Side-chain swaps in a minibinder against a Pedobacter cold shock protein

The target was a CspA-family cold shock protein from Pedobacter, possibly a single domain of it. The binding site ran across several strands and their neighbouring loops, and the binder was a miniprotein of 94 residues. Every structure and outcome here is a computational prediction, and none comes from an experiment.

Target sequence: MKRIGKIINLNYALGIGEISDRNDQEIFFDIADISGVAEPNCTVQFEIEMKLQGLRAIKVIPIDSSN

Starting binder sequence: QLLLRNVYVNNRKASIEISGGLLILTFEFEVPDELIKKFREIEKEIEKEYGKDKKYALYDKDEGKTTFIFASGLSNKILSLIEDFFKAVLKAAQ

Modelled complex:
Amino acid sequence: MKRIGKIINLNYALGIGEISDRNDQEIFFDIADISGVAEPNCTVQFEIEMKLQGLRAIKVIPIDSSN
Amino acid sequence: QLLLRNVYVNNRKASIEISGGLLILTFEFEVPDELIKKFREIEKEIEKEYGKDKKYALYDKDEGKTTFIFASGLSNKILSLIEDFFKAVLKAAQ
């Protein structure tokens, strides 16, 4: 299940990123799960996995270095 | 991956499955916003029972398809609400 969203926060000290999806839902992910180079406002595709921390984004792939 | 239900409403598919710790409701049609509000009510009930520090439910609404994802293994109260929600969406789609 591929989903689309935008990275709205990257906390390198904690290694945690945050995606806002196209329905304005906030989804956390581990920065280590990014393939390639990402920055805030980057459009990404991702999948959802249930982890101990709750629903998280995984397999985060930048598809737009965007505005 | 376990398919629990697979139904058609006016030749449009709706399903419930369990996969990878997720309980997934898939509607191969757009679910109206008033029904999205019912999903949000279920989110609030989950927060009452499990707290707000972890996310246990998401949805994805796209043209022609709407998916609702829940953690599998939620309480029977929440599962009943999810089942009622699934039926409400099917009824609205008739």

The site offered a greasy patch made of the target's I27, I48, M50 and L55. Beside it lay a more polar stretch, including R3 and the run from D21 to E26, while L52, Q53 and G54 formed a loop. The starting binder met this surface with its third, fourth and fifth strands and a loop of its own.

A script chose the swaps, all of them in the binder. Each mutant was made from the incumbent, meaning the best design up to that point, and compared with it.

The first mutant was G to I at position 21, and predicted binding was far weaker. The binder's G21 sat in a loop and only grazed the target's M50. With isoleucine there, the complex could not be placed reliably. A bulky, branched side chain may have been too much for the space or the shape of the loop.

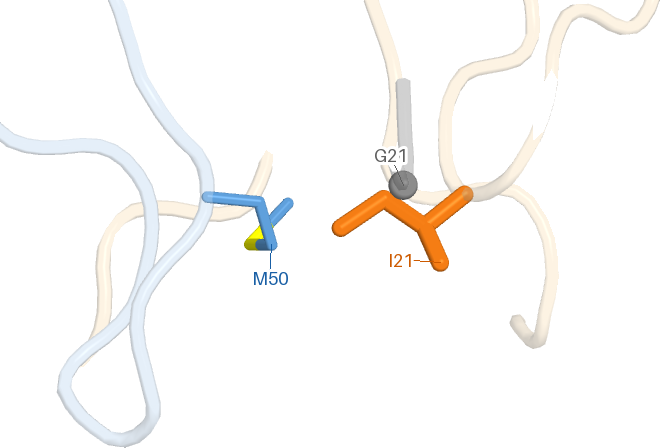
G to I at position 21 near the target's M50, with the old side chain in gray, the new one in orange and target residues in blue. These views use one predicted model apiece and draw its polar contacts as dashes; the discussion ignores those that don't recur across predictions.

The binder bearing D to L at position 60 was predicted to stick less well than the incumbent. On the fourth strand, the aspartate had rested against the target's R3 and formed a salt bridge with its R22. The mutant gave no trustworthy arrangement to inspect, but leucine cannot pair with a charge and probably suited this polar neighbourhood poorly.

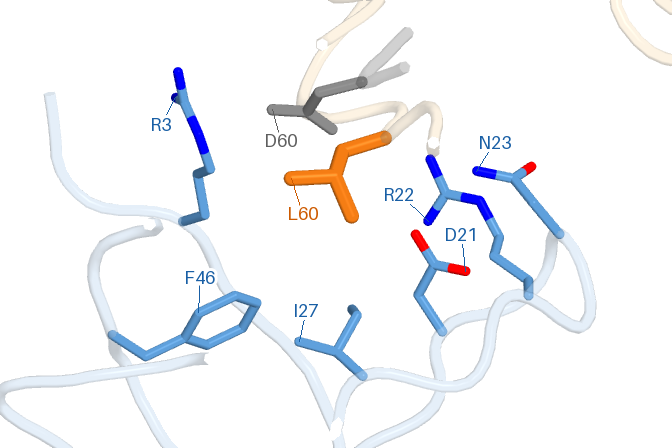
D to L at position 60, with the target's R3, R22 and N23 among the residues shown.

Next, Y to K at position 56 lowered predicted binding. This loop tyrosine had leaned on the target's M50, and with lysine the binding geometry became uncertain. Methionine often sits well against an aromatic ring, for which a flexible, charged chain was plausibly a poor substitute.

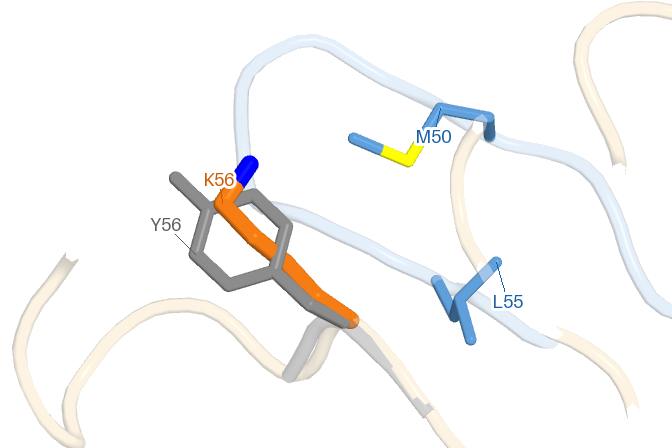
Y to K at position 56, beside the target's M50 and L55.

The mutant with L to I at position 58 was classed as affinity-enhancing in the prediction. Both residues, on the fourth strand, nestled against the target's Q25, I27, I48 and L55. Elsewhere, the binder's K55 gained a hydrogen bond to the backbone of target E26, while binder D60 slipped off target R3. Isoleucine branches close to the backbone and favors strands, so it may have seated this segment better while remaining just as greasy. This mutant became the incumbent.

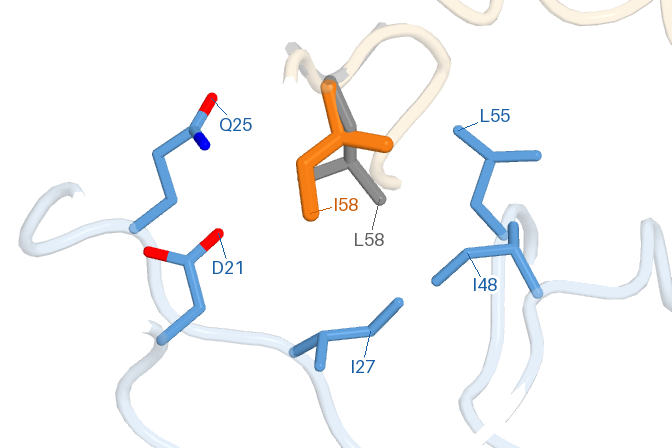
L to I at position 58, among the target's Q25, I27, I48 and L55.

The variant combining E to G at position 43 with D to A at position 60 was predicted to bind less favorably than the incumbent. The glutamate, on the first helix, had only skimmed the target's Q25, and glycine made no lasting contact. The aspartate had by now been hydrogen bonding to the target's N23, whereas alanine merely brushed R3 and N23, although the backbone of binder K61 picked up a bond to N23. Either the lost polar side chain or a helix loosened by glycine could have been responsible.

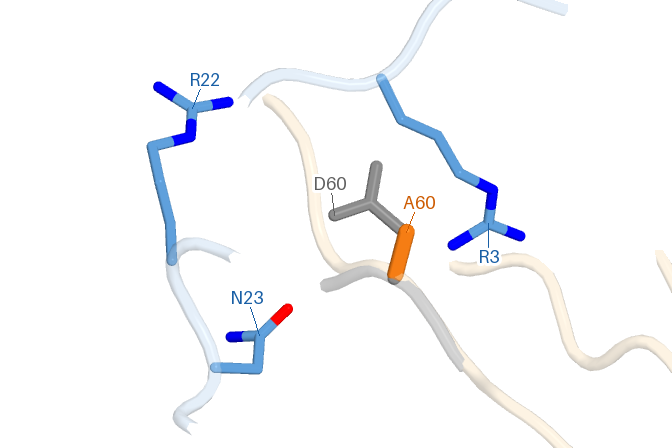
D to A at position 60, near the target's R3, R22 and N23.

After K to T at position 54, binding was predicted to be weaker. The loop lysine had hydrogen bonded to the backbone of the target's L52 and lain along Q53. Threonine lost that bond and hardly reached Q53, and the binder's K55 also let go of the target's E26 backbone. A few new contacts elsewhere did not compensate. Threonine was probably too short for the job.

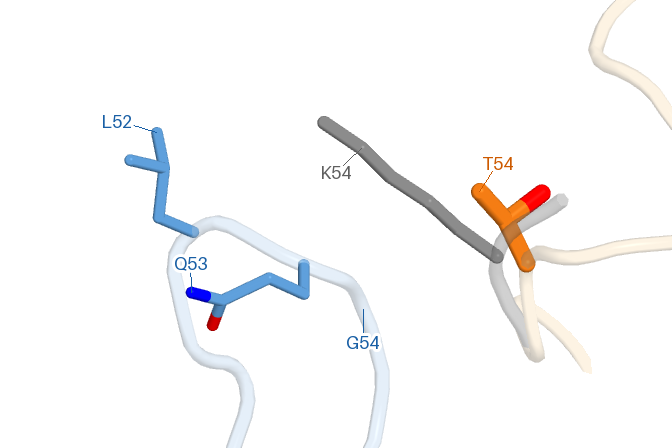
K to T at position 54, facing the target's L52, Q53 and G54.

The binder bearing I to V at position 69 was expected to hold the target better than the incumbent. On the fifth strand, isoleucine had pressed against the target's I48 and L55, while valine made only glancing contact with those two and R3. Lighter contact does not by itself explain a gain, though trimming one carbon may have eased crowding. The valine was carried forward alongside isoleucine 58.

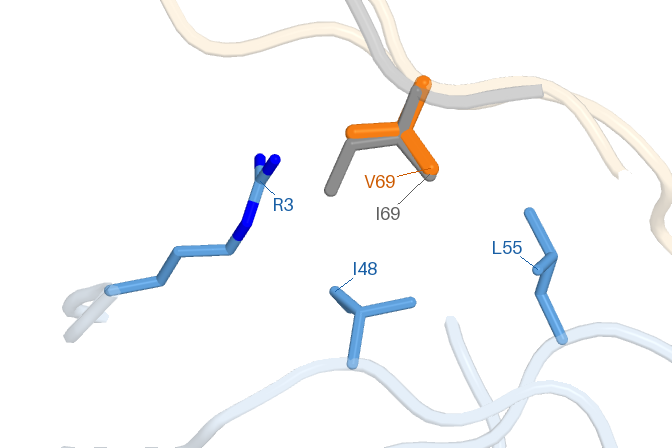
I to V at position 69, near the target's R3, I48 and L55.

Then K to L at position 54 reduced computed binding. Leucine kept the contact with the target's Q53 but could not hydrogen bond to the L52 backbone. The binder's K55 also lost its side-chain contact with target L55, and binder D60 its bond to target N23. Threonine and leucine had both given up the bond to L52, which suggested that this position needed a long side chain ending in a hydrogen-bond donor.

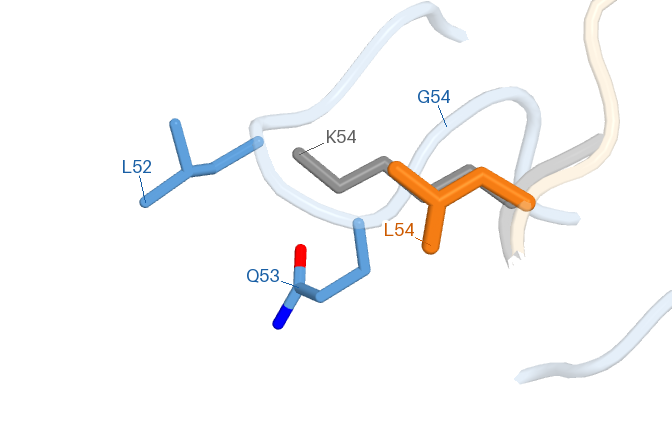
K to L at position 54, alongside the target's L52, Q53 and G54.

The mutant pairing L to F at position 22 with V to T at position 69 came out as affinity-reducing in the model. On the third strand, leucine had touched the target's M50, and phenylalanine spread over I48, E49, M50 and L55. Threonine settled against the target's I48. However, the binder's K55 lost its hold on target E26 and I27, and binder Y56 left target M50. The large ring may have displaced that loop, or the hydroxyl may have been unwelcome on a greasy patch, and the two effects could not be separated.

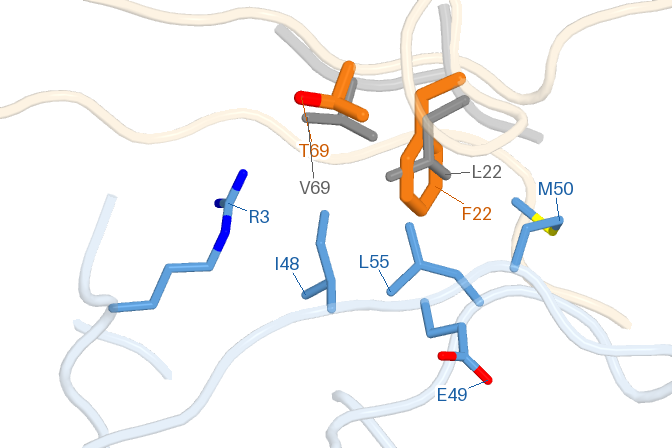
L to F at position 22 and V to T at position 69, with the target's I48, E49, M50 and L55.

In simulations, the variant with K to E at position 65 was predicted to bind about as favorably as the incumbent. The lysine, on the fifth strand, had no persistent partner at this stage, and glutamate just brushed the target's M1. Charge apparently mattered little at this fringe of the interface, and the lysine stayed.

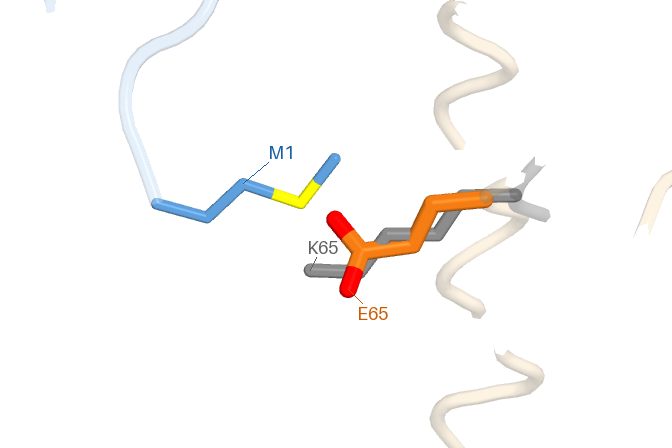
K to E at position 65, near the target's M1.

Predicted binding after T to S at position 67 was about the same. Threonine, also on the fifth strand, lightly touched the target's M1 and R3, and serine only R3. The missing methyl group seemed to have contributed little, and the incumbent stood.

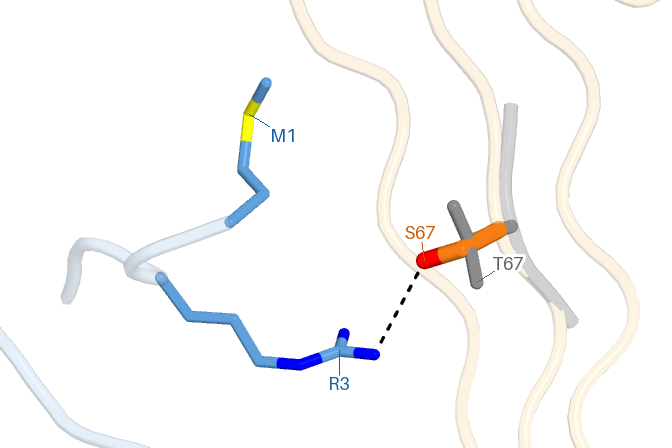
T to S at position 67, near the target's M1 and R3.

The binder bearing Y to M at position 56 was modelled as sticking less well than the incumbent. Methionine gave up the tyrosine's contact with the target's M50 and only grazed its L55, although binder K55 gained a contact with target E26. With both a charged and a greasy flexible chain falling short, the ring itself seemed useful, whether for contact or for shaping the loop.

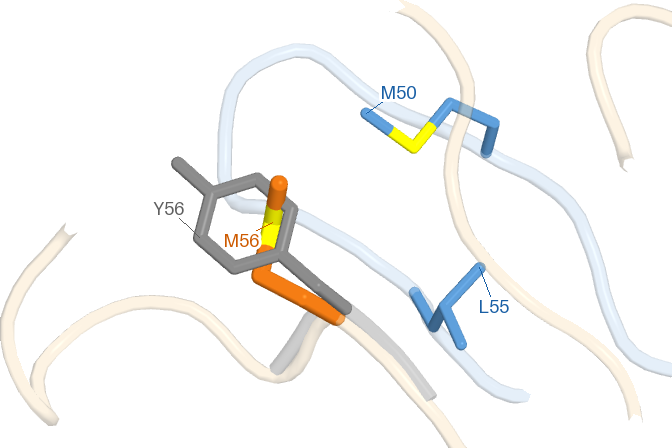
Y to M at position 56, with the target's M50 and L55.

Together, K to R at position 55 and D to L at position 60 lowered predicted binding sharply. The loop lysine had lain against the target's I27 and L55, bonded to the E26 backbone, and paired backbone to backbone with L55. The aspartate had engaged the target's R3 and N23. No dependable complex emerged for the mutant. Leucine 60 had already been unfavorable alone, so the arginine's share of the loss was unclear.

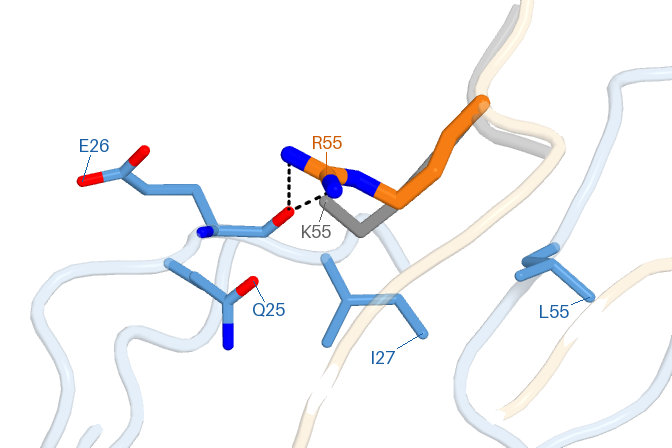
K to R at position 55, by the target's Q25, E26, I27 and L55.

The mutant with K to R at position 61 was predicted to be roughly affinity-neutral. Both side chains, on the fourth strand, made only slight contact with the target's N23. Exchanging one long, positive residue for another changed little, and the swap was not kept.

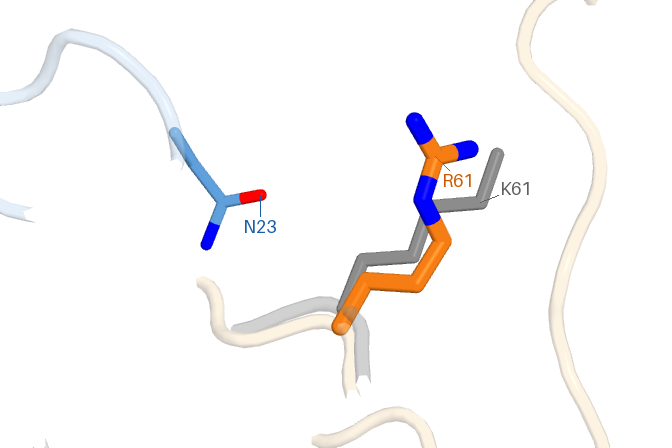
K to R at position 61, near the target's N23.

The variant with L to M at position 22 and T to S at position 67 was computed to bind more favorably than the incumbent. Where leucine had met the target's M50, methionine reached I48, E49 and L55. Serine, like threonine, just skimmed the target's M1 and R3. The binder's K55 gained contact with target E26 and binder V69 closed on target L55, while binder Y56 left target M50. Because serine alone had made little difference, methionine was the likelier cause. Its pliable chain may have covered the patch without pushing the K55 loop away. Both swaps joined the incumbent.

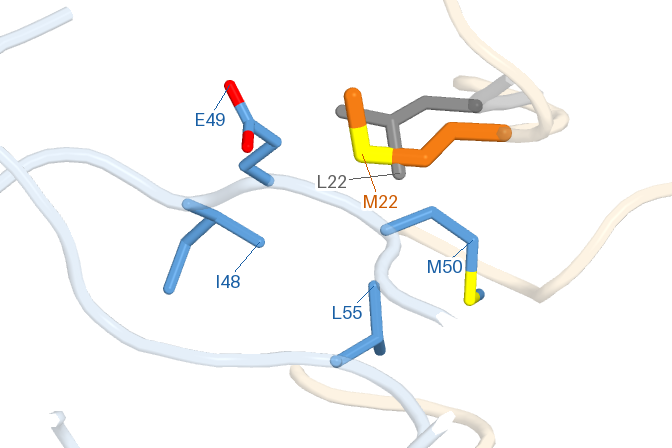
L to M at position 22, with the target's I48, E49, M50 and L55.

With R to L at position 40 and K to F at position 55, computed binding was far weaker. The arginine, on the first helix, had hydrogen bonded to the backbone of the target's N23. The lysine had bonded to the target's E26 backbone and lain across E26, I27 and L55. The mutant could not be positioned with any certainty. Neither new side chain can donate a hydrogen bond, which was a plausible cause, but neither swap was tested alone.

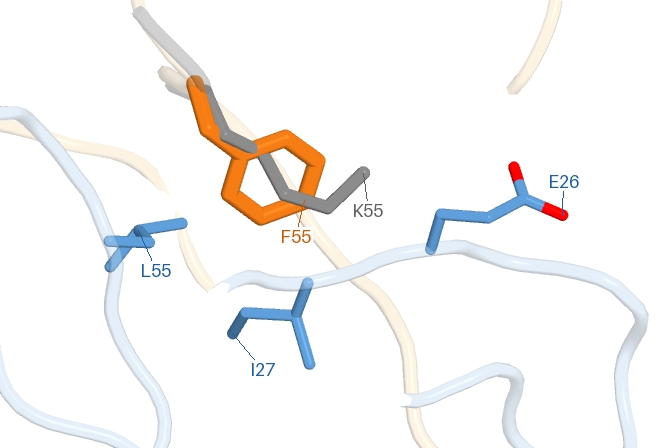
K to F at position 55, laid onto the earlier design's pose, with the target's E26, I27 and L55.

The binder bearing Y to D at position 59 was predicted to stick far less well than the incumbent. On the fourth strand, tyrosine had covered the target's N23 and Q25, while its backbone bonded to R3 and Q25. Aspartate kept the backbone bond to Q25 and added another through its side chain, but lost the rest. The binder's K55 also came away from target E26 and I27. The new bond and some fresh contacts at the edge apparently could not replace the broad surface of the ring.

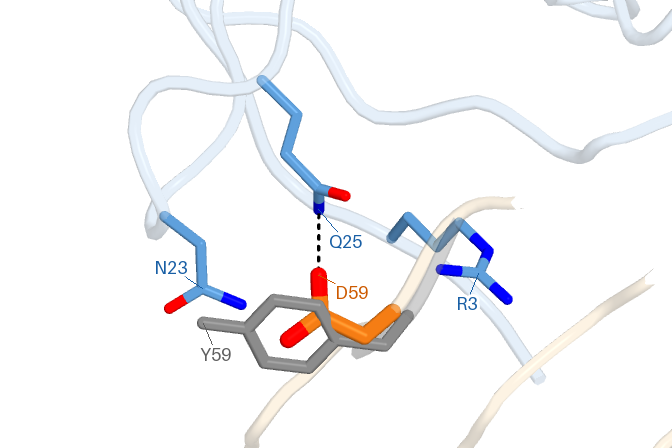
Y to D at position 59, with the target's R3, N23 and Q25.

Next, Y to R at position 50 lowered modelled binding. Neither residue, on the first helix, kept any regular contact with the target. Yet the binder's K55 and I58 both lost side-chain contact with target L55, while binder R40 and K54 gained contacts with target Q25 and G54, respectively. The effect was presumably indirect, perhaps through a shift in the binder's own fold.

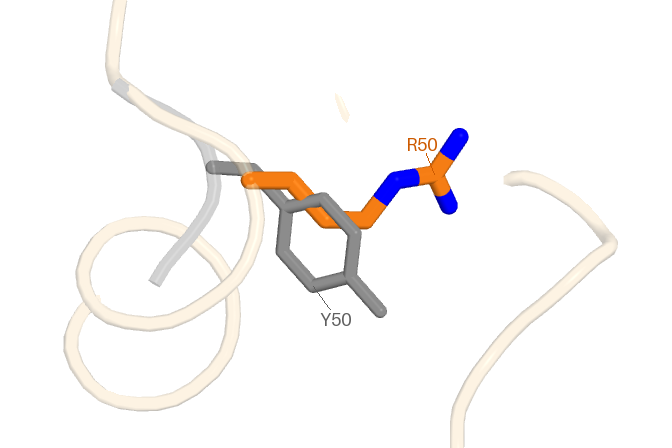
Y to R at position 50, with no target residue near enough to be drawn.

The mutant with G to A at position 21 was classed as about affinity-neutral in the prediction. Alanine made fuller contact with the target's M50 than glycine had. The binder's Y56 returned to that residue and binder S67 met target M1, while binder K55 lost some contact with target E26. The loop thus seemed to have room for a methyl group, though not for isoleucine. The glycine stayed.

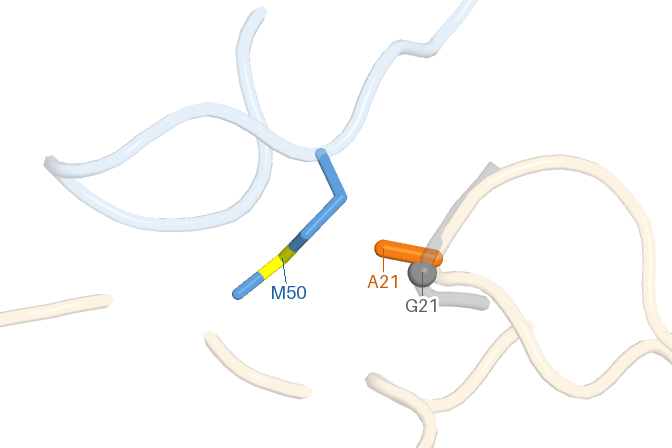
G to A at position 21, beside the target's M50.

The best design overall carried four swaps: L to M at position 22, L to I at position 58, T to S at position 67 and I to V at position 69. It was predicted to bind far better than the starting design, and its interface was modelled with confidence.

Final binder sequence: QLLLRNVYVNNRKASIEISGGMLILTFEFEVPDELIKKFREIEKEIEKEYGKDKKYAIYDKDEGKTSFVFASGLSNKILSLIEDFFKAVLKAAQ

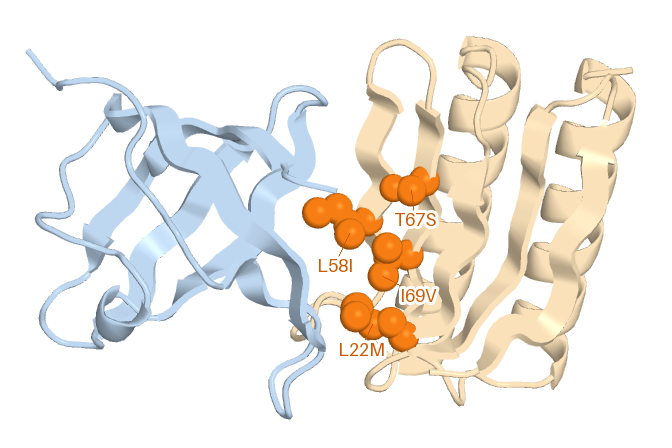
The whole final complex, with the target in pale blue, the binder in pale orange and the side chains that differ from the start as orange spheres.

What the predictions favored against this target, first, was a closely fitted greasy core over its I27, I48 and L55. In the binder, that meant isoleucine at 58, the smaller valine at 69 and, most likely, a flexible methionine at 22. More contact was not always better.

Around that core, they favored side chains that could reach the target's backbone: lysine 54 to the target's L52, lysine 55 to its E26 and arginine 40 to its N23, though the last two were only changed in double mutants. They also favored tyrosine 59 over the target's N23 and Q25, tyrosine at 56, and aspartate 60 near the target's arginines.

They disfavored bulk at binder position 21, leucine at 60, the loss of the hydrogen-bond donor at 54, and the replacements tried for tyrosines 50, 56 and 59, even though tyrosine 50 lay off the interface. Positions 61, 65 and 67, at the rim, tolerated their swaps with little change in predicted binding.